Designing a minibinder against peptide deformylase

The target is peptide deformylase from the Parcubacteria group, an enzyme that removes the formyl group from newly made proteins.

Target sequence: MKILTVENEKEEKLLRQKTKEIEIPLDLKIKKIIPEMKEIMKKNDGVGLSANQIGLPWRFFVAEYQNKSYVLINPKILKHSKKIILAEEGCLSVPNFVGLVSRYESIIIEAFNSNNKKIKIKAKNMLARIFQHEIDHLDGIIFTDKAKKIYQINNKNEK

Starting binder, 64 residues: MKTITITTKAGNVYTVIDDRPYVILRNEDTGNELPLHPDEGGFNWIPYRRLRELLTAAVKELRR

Structure prediction before any mutation:
Amino acid sequence: MKILTVENEKEEKLLRQKTKEIEIPLDLKIKKIIPEMKEIMKKNDGVGLSANQIGLPWRFFVAEYQNKSYVLINPKILKHSKKIILAEEGCLSVPNFVGLVSRYESIIIEAFNSNNKKIKIKAKNMLARIFQHEIDHLDGIIFTDKAKKIYQINNKNEK
Amino acid sequence: MKTITITTKAGNVYTVIDDRPYVILRNEDTGNELPLHPDEGGFNWIPYRRLRELLTAAVKELRR
């Protein structure tokens, strides 16, 4: 499996599709893919990866931050702060660019984990930003849609 | 003000400027200055491992 990019028209079309909610308890097919998604995220040095970034139509993402791993299935933001922080975001699906994006400073997110349990997470700052970024992917929204300013970080392709 | 110039394998050239609470990444080809928040994990958003490594080393040296 490979990470889809906006540089390819067919891949961008897939990135723009809204994902489908997953029935709980998890189908064995989905359960087997979760570790594969984590490995793809780690291999590419990512902090988050949504299923549609690898062409899967299912509503889940994986994330890793400060040595903690997250699997959020059917994620939903229940509450958010009034405070908004403008800060940098990038995406493996949008190579060569970083943008400044406004996100809620904190959120409460509800989801299912890989063991079919409903969980709630209070997330702040970077973790909140990661979760909001990944939920947007599941809705076919990419950070460049929301960025106040976009920067090209290289003029020559890094390989 | 101290700066460090980094050049990637592909030949992209940047000046790294310590401008707390930011680190400014100046693209020398375009003149664009991207503010980053390294103390809040902001380098993790840069999609190139090598650039992240060079930025981390540059900031460590600037703050020595």

The target site includes strand residues Ala87 to Glu89, Val98 and Leu100, a helix running through Met126 and His133, a loop bearing Asp45 and Val47, and the tail from Tyr151 to Glu158. All structures here are computed, as is every verdict on whether a substitution strengthens, weakens or maintains binding. Each trial alters the best design so far and is compared with it.

Trial 1 makes A10S and L34I and scores below the starting design. In a binder loop, Ser10 trades alanine's packing on target Lys156 and Glu158 for hydrogen bonds to Glu158 and the Asn157 backbone. On the binder's fourth strand, Ile34 keeps target Tyr151 but exchanges Val98 for Ile153. Binder His37 also loses its packing, so the new bonds may not repay the disturbance.

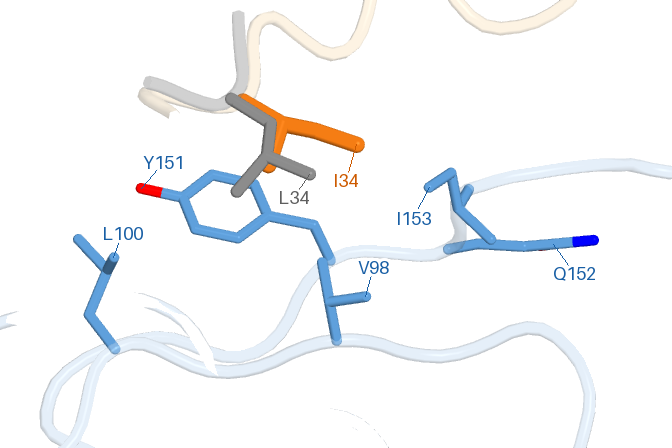
L34I beside target Val98, Leu100, Tyr151 and Ile153, with the old side chain gray, the new one orange and target residues blue. These views use one predicted model apiece and draw its polar contacts as dashes; the text follows the consensus of the predictions, so the two can differ.

Trial 2, A10G with P35D, scores far below the start and yields no reliable binding pose. Binder Ala10 had rested on target Lys156 and Glu158, and Pro35 on Leu100. Glycine removes a small packing group, while aspartate brings charge to a hydrophobic contact; either could be costly.

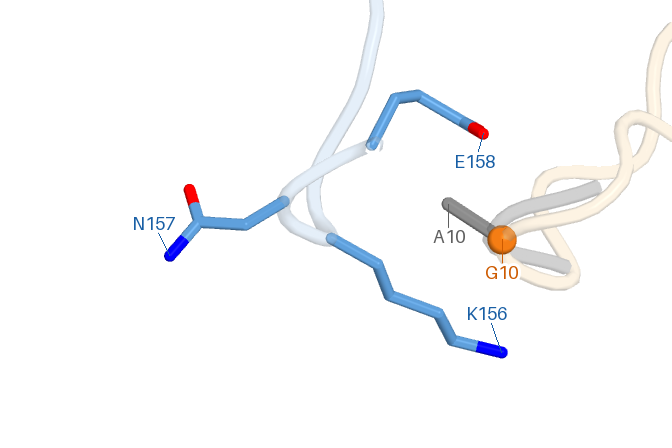
A10G near target Lys156, Asn157 and Glu158.

Trial 3 pairs L34M with R49W and also falls far below, with its placement uncertain. Methionine is more flexible than the leucine that fitted against target Val98 and Tyr151. Tryptophan cannot replace the salt bridge from Arg49, in the binder's helix, to target Asp45.

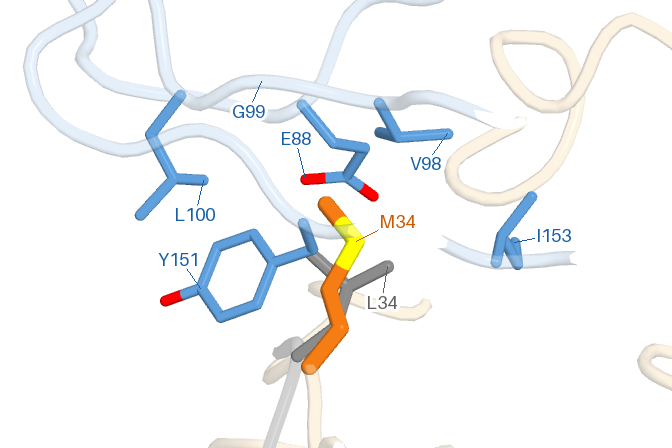
L34M among target Val98, Leu100, Tyr151 and Ile153.

In trial 4, N27Y, D29Y and R52N score far below the start. Binder Asn27 and Asp29 had hydrogen-bonded to target Asn155, and Arg52 had paired with target Asp45. No dependable pose emerges, perhaps because the rings crowd the tail or because asparagine lacks arginine's reach and charge.

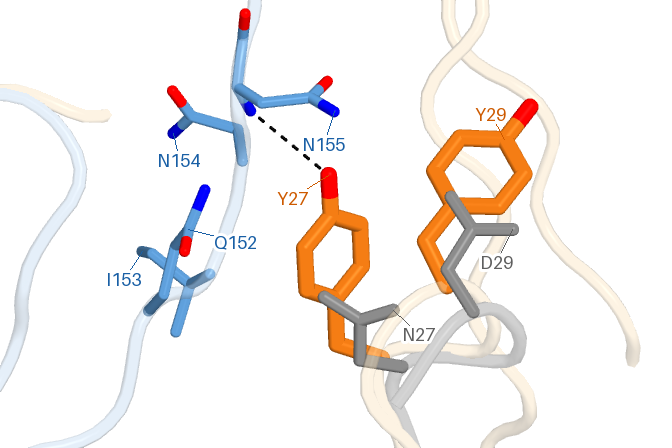
N27Y and D29Y beside target Gln152 through Asn155.

With L34K and Y48L, trial 5 lands far below the start, without a credible pose. Lysine puts charge where leucine met target Val98 and Tyr151. Leucine in the binder's loop cannot make Tyr48's hydrogen bonds to target Asn96 and Asn154.

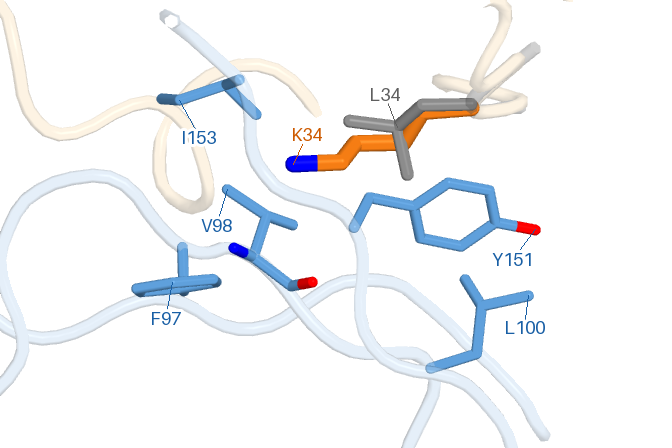
L34K laid onto the earlier design's pose, near target Val98, Leu100 and Tyr151.

Trial 6 combines N12L, L36Y and H37N, scoring far below the start. Asn12, on the binder's second strand, had hydrogen-bonded along the target tail, which a leucine side chain cannot do. Binder Leu36 and His37 had both packed on target Glu88. With no trustworthy pose, the cause stays open.

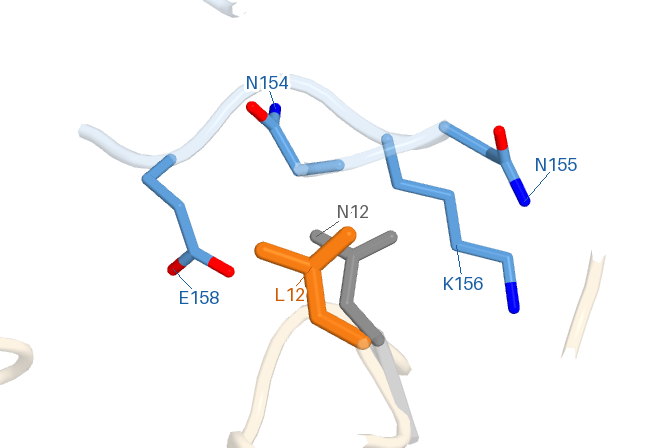
N12L laid onto the earlier design's pose, near target Asn154, Asn155, Lys156 and Glu158.

Trial 7 makes H37L, Y48D and R50E and scores above the start, becoming the best design so far. Binder Leu37 keeps histidine's packing on target Ala87 and its backbone bond to Glu88, giving up the side-chain bond. Asp48 retains only tyrosine's hydrogen bond to target Asn154, and position 50 makes no steady contact before or after. Elsewhere, binder Tyr22 bonds to the target Leu86 backbone, Asp29 forms a salt bridge with target Lys156, and Asp39 bonds to target Tyr65, while some bonds to Glu158 disappear. The gain may come from this resettling, and no single substitution can claim it.

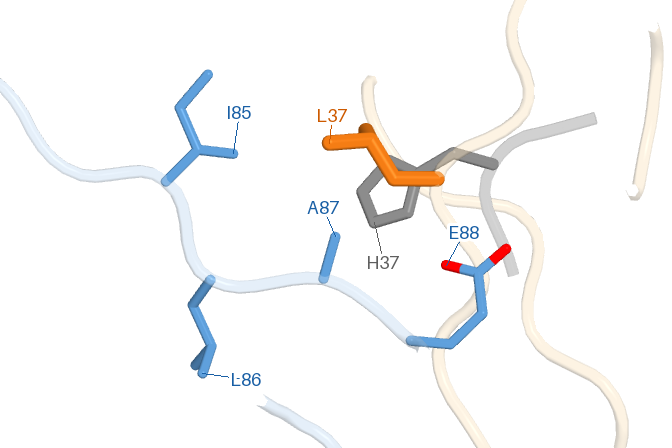
H37L beside target Ile85, Leu86, Ala87 and Glu88.

Trial 8, K9E with N27S, scores far below the new best and has no reliable pose. Binder Lys9 had only grazed target Glu158, and Asn27 had grazed Gln152 and Asn155. Such light contacts explain little, though glutamate might repel Glu158.

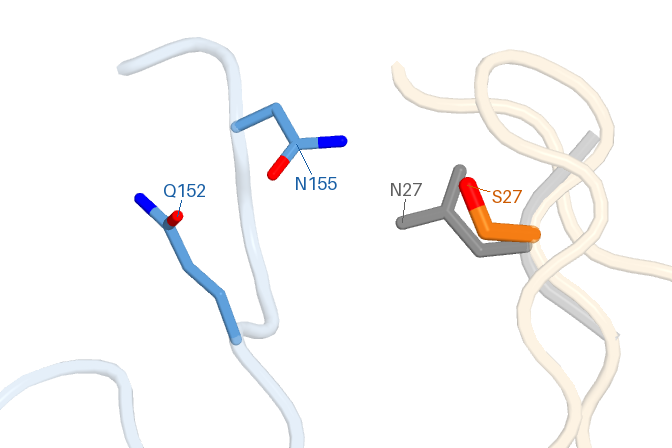
N27S laid onto the earlier design's pose, near target Gln152 and Asn155.

E33R, L34K and L37Q leave trial 9 far below the best design so far, with no settled placement. Binder Glu33 had only brushed target Tyr151. The other substitutions replace leucines that packed on target Val98, Tyr151 and Ala87, so lost hydrophobic packing is one plausible cause.

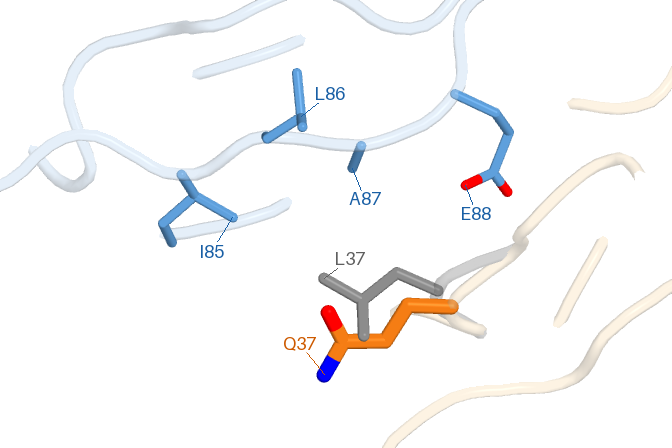
L37Q laid onto the earlier design's pose, near target Ile85 through Glu88.

Trial 10 tries Y14F and D48N, which score below the best design so far. Binder Tyr14 had hydrogen-bonded to both the backbone and side chain of target Asn154; phenylalanine, lacking the hydroxyl, merely brushes Ile153. Asn48 loses aspartate's bond to the same Asn154. Together these losses probably loosen the hold on the tail.

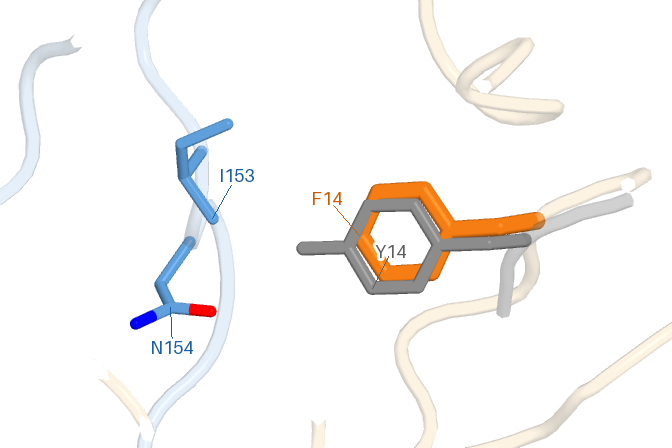
Y14F beside target Ile153 and Asn154.

Trial 11 introduces N32E and I46L, scores above the best design so far and is carried forward. On the binder's fourth strand, the longer Glu32 packs on target Tyr151, which asparagine hardly reached. Loop residue Leu46, like the isoleucine before it, only grazes target Val98. The added packing may help, although the substitutions are not separated, and the gain comes despite binder Arg52 losing its salt bridge to target Asp45.

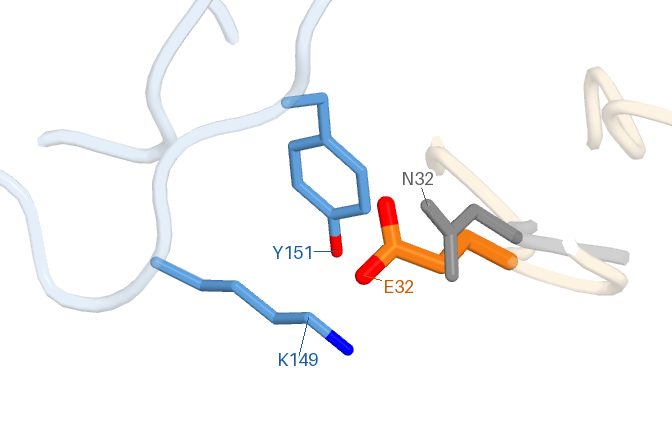
N32E near target Lys149 and Tyr151.

In trial 12, K9D, A10S and N12D score far below this design, leaving the pose uncertain. Binder Lys9 and Ala10 had packed on target Glu158, and Asn12 had bonded to the backbone of target Asn155 and Lys156. The aspartates may repel Glu158, and Asp12 loses the amide's ability to donate hydrogen bonds.

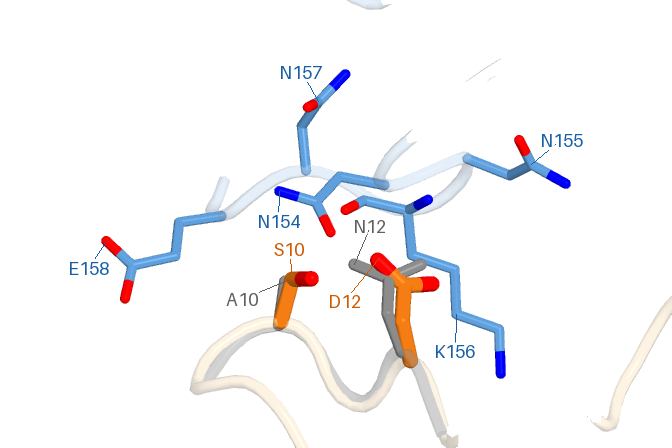
N12D and A10S laid onto the earlier design's pose, along target Asn154 through Glu158.

Trial 13 makes K9D, E28A and D39F and drops far below the best design so far, with no dependable pose. An acid again replaces the lysine beside target Glu158, while binder Glu28 had no steady contact to lose. Binder Asp39 had touched target Met126 and hydrogen-bonded to Tyr65, a bond that phenylalanine cannot supply.

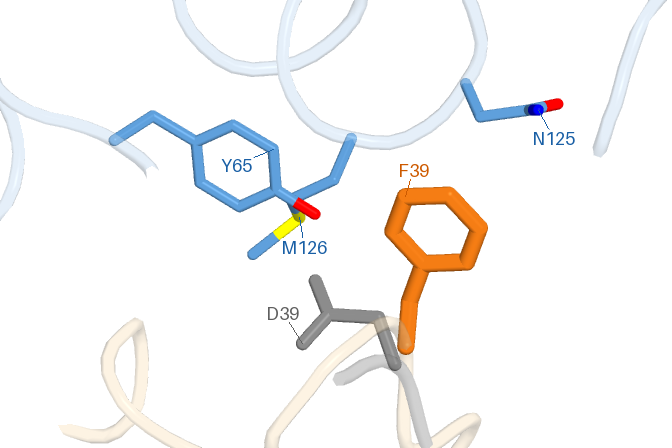
D39F near target Tyr65, Asn125 and Met126.

Trial 14, L34A with D48N, scores far below the best design so far and cannot be placed reliably. Alanine is probably too short to cover target Val98 and Tyr151. D48N also appeared in the milder setback of trial 10, which points toward position 34 without isolating it.

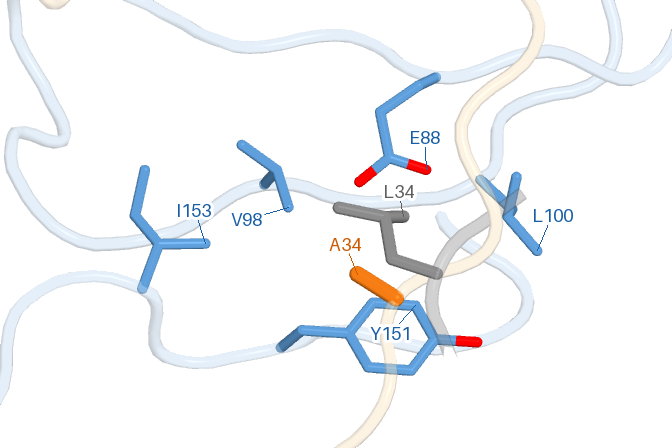
L34A among target Val98, Leu100, Tyr151 and Ile153.

Trial 15 makes E33Y alone and scores far below the best design so far, with no credible pose. Binder Glu33 had bonded to target Tyr151 through its own backbone, which tyrosine could also do. The contacts therefore do not explain the drop, though added bulk or lost charge might.

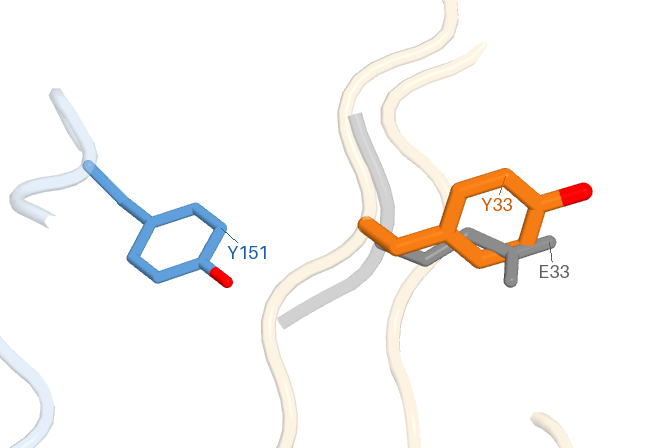
E33Y laid onto the earlier design's pose, beside target Tyr151.

Trial 16 makes N44P alone, scores above the best design so far and replaces it. In the binder's loop, proline keeps asparagine's packing on target Val47 and adds Met126. Binder Leu34 gains target Leu100, while Trp45 loses target Val47. The nonpolar ring seems to suit this hydrophobic patch and may also stiffen the loop.

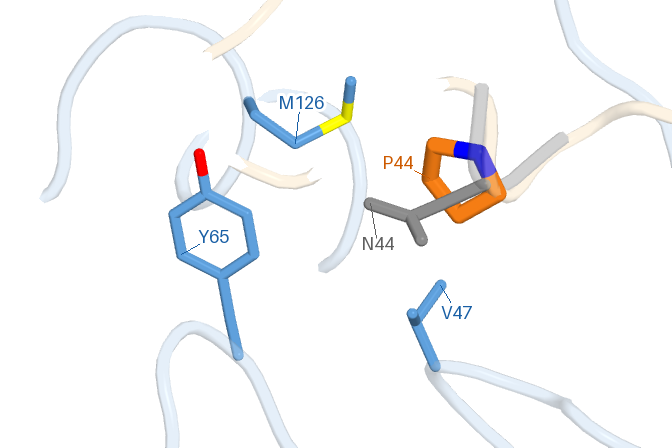
N44P among target Val47, Tyr65 and Met126.

With N12L and L37I, trial 17 scores below the best design so far. Binder Ile37 preserves leucine's contacts with target Ala87 and Glu88. Leu12 still packs on target Asn154 and Lys156 but loses asparagine's bonds to the tail backbone, and binder Gly11 and Asp29 lose their links to Lys156. These losses make position 12 the likelier cause.

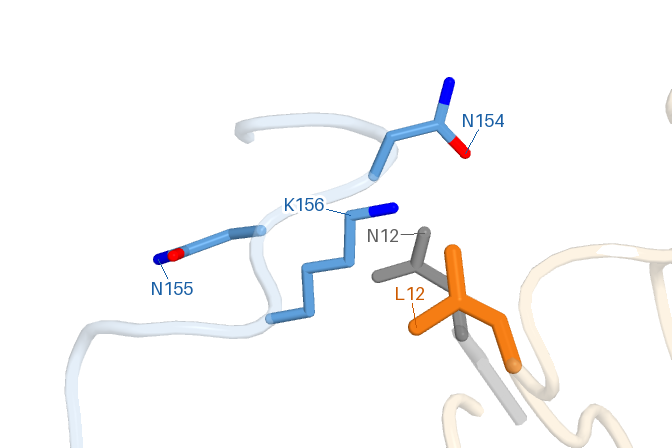
N12L beside target Asn154, Asn155 and Lys156.

The best design overall comes from trial 16 and carries N32E, H37L, N44P, I46L, Y48D and R50E. It scores far above the start, and its predicted interface is confident.

Final sequence: MKTITITTKAGNVYTVIDDRPYVILRNEDTGEELPLLPDEGGFPWLPDRELRELLTAAVKELRR

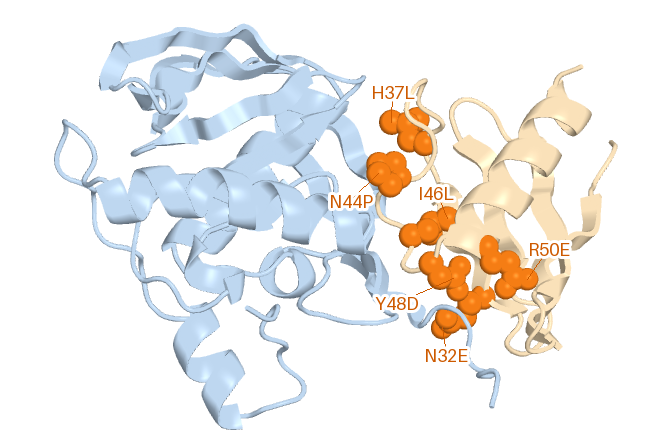
The whole final complex, with the target pale blue, the binder pale orange and side chains that differ from the start as orange spheres.

The predictions favor a hydrophobic center. Binder Trp45, never substituted, lies against target Glu88 to Gly90, Met126, Arg129, Ile130 and His133. Beside it, proline at 44 covers target Val47 and Met126. Leucine at 34 meets target Val98, Leu100 and Tyr151, and leucine at 37 meets Ala87 while its backbone bonds to Glu88.

Around this center, the predictions favor polar partners. Binder Asn12, Tyr14, Asp29 and Asp48 hold the target tail, with Glu32 and Glu33 at Tyr151. Binder Asp39 bonds to target Tyr65, and Arg49 pairs with target Asp45. The predictions argue against tyrosine at 33 and, less directly because those substitutions came in groups, against replacing Leu34, placing an acid at 9 near target Glu158, or removing the groups that hydrogen-bond to the tail from positions 12, 14 and 48.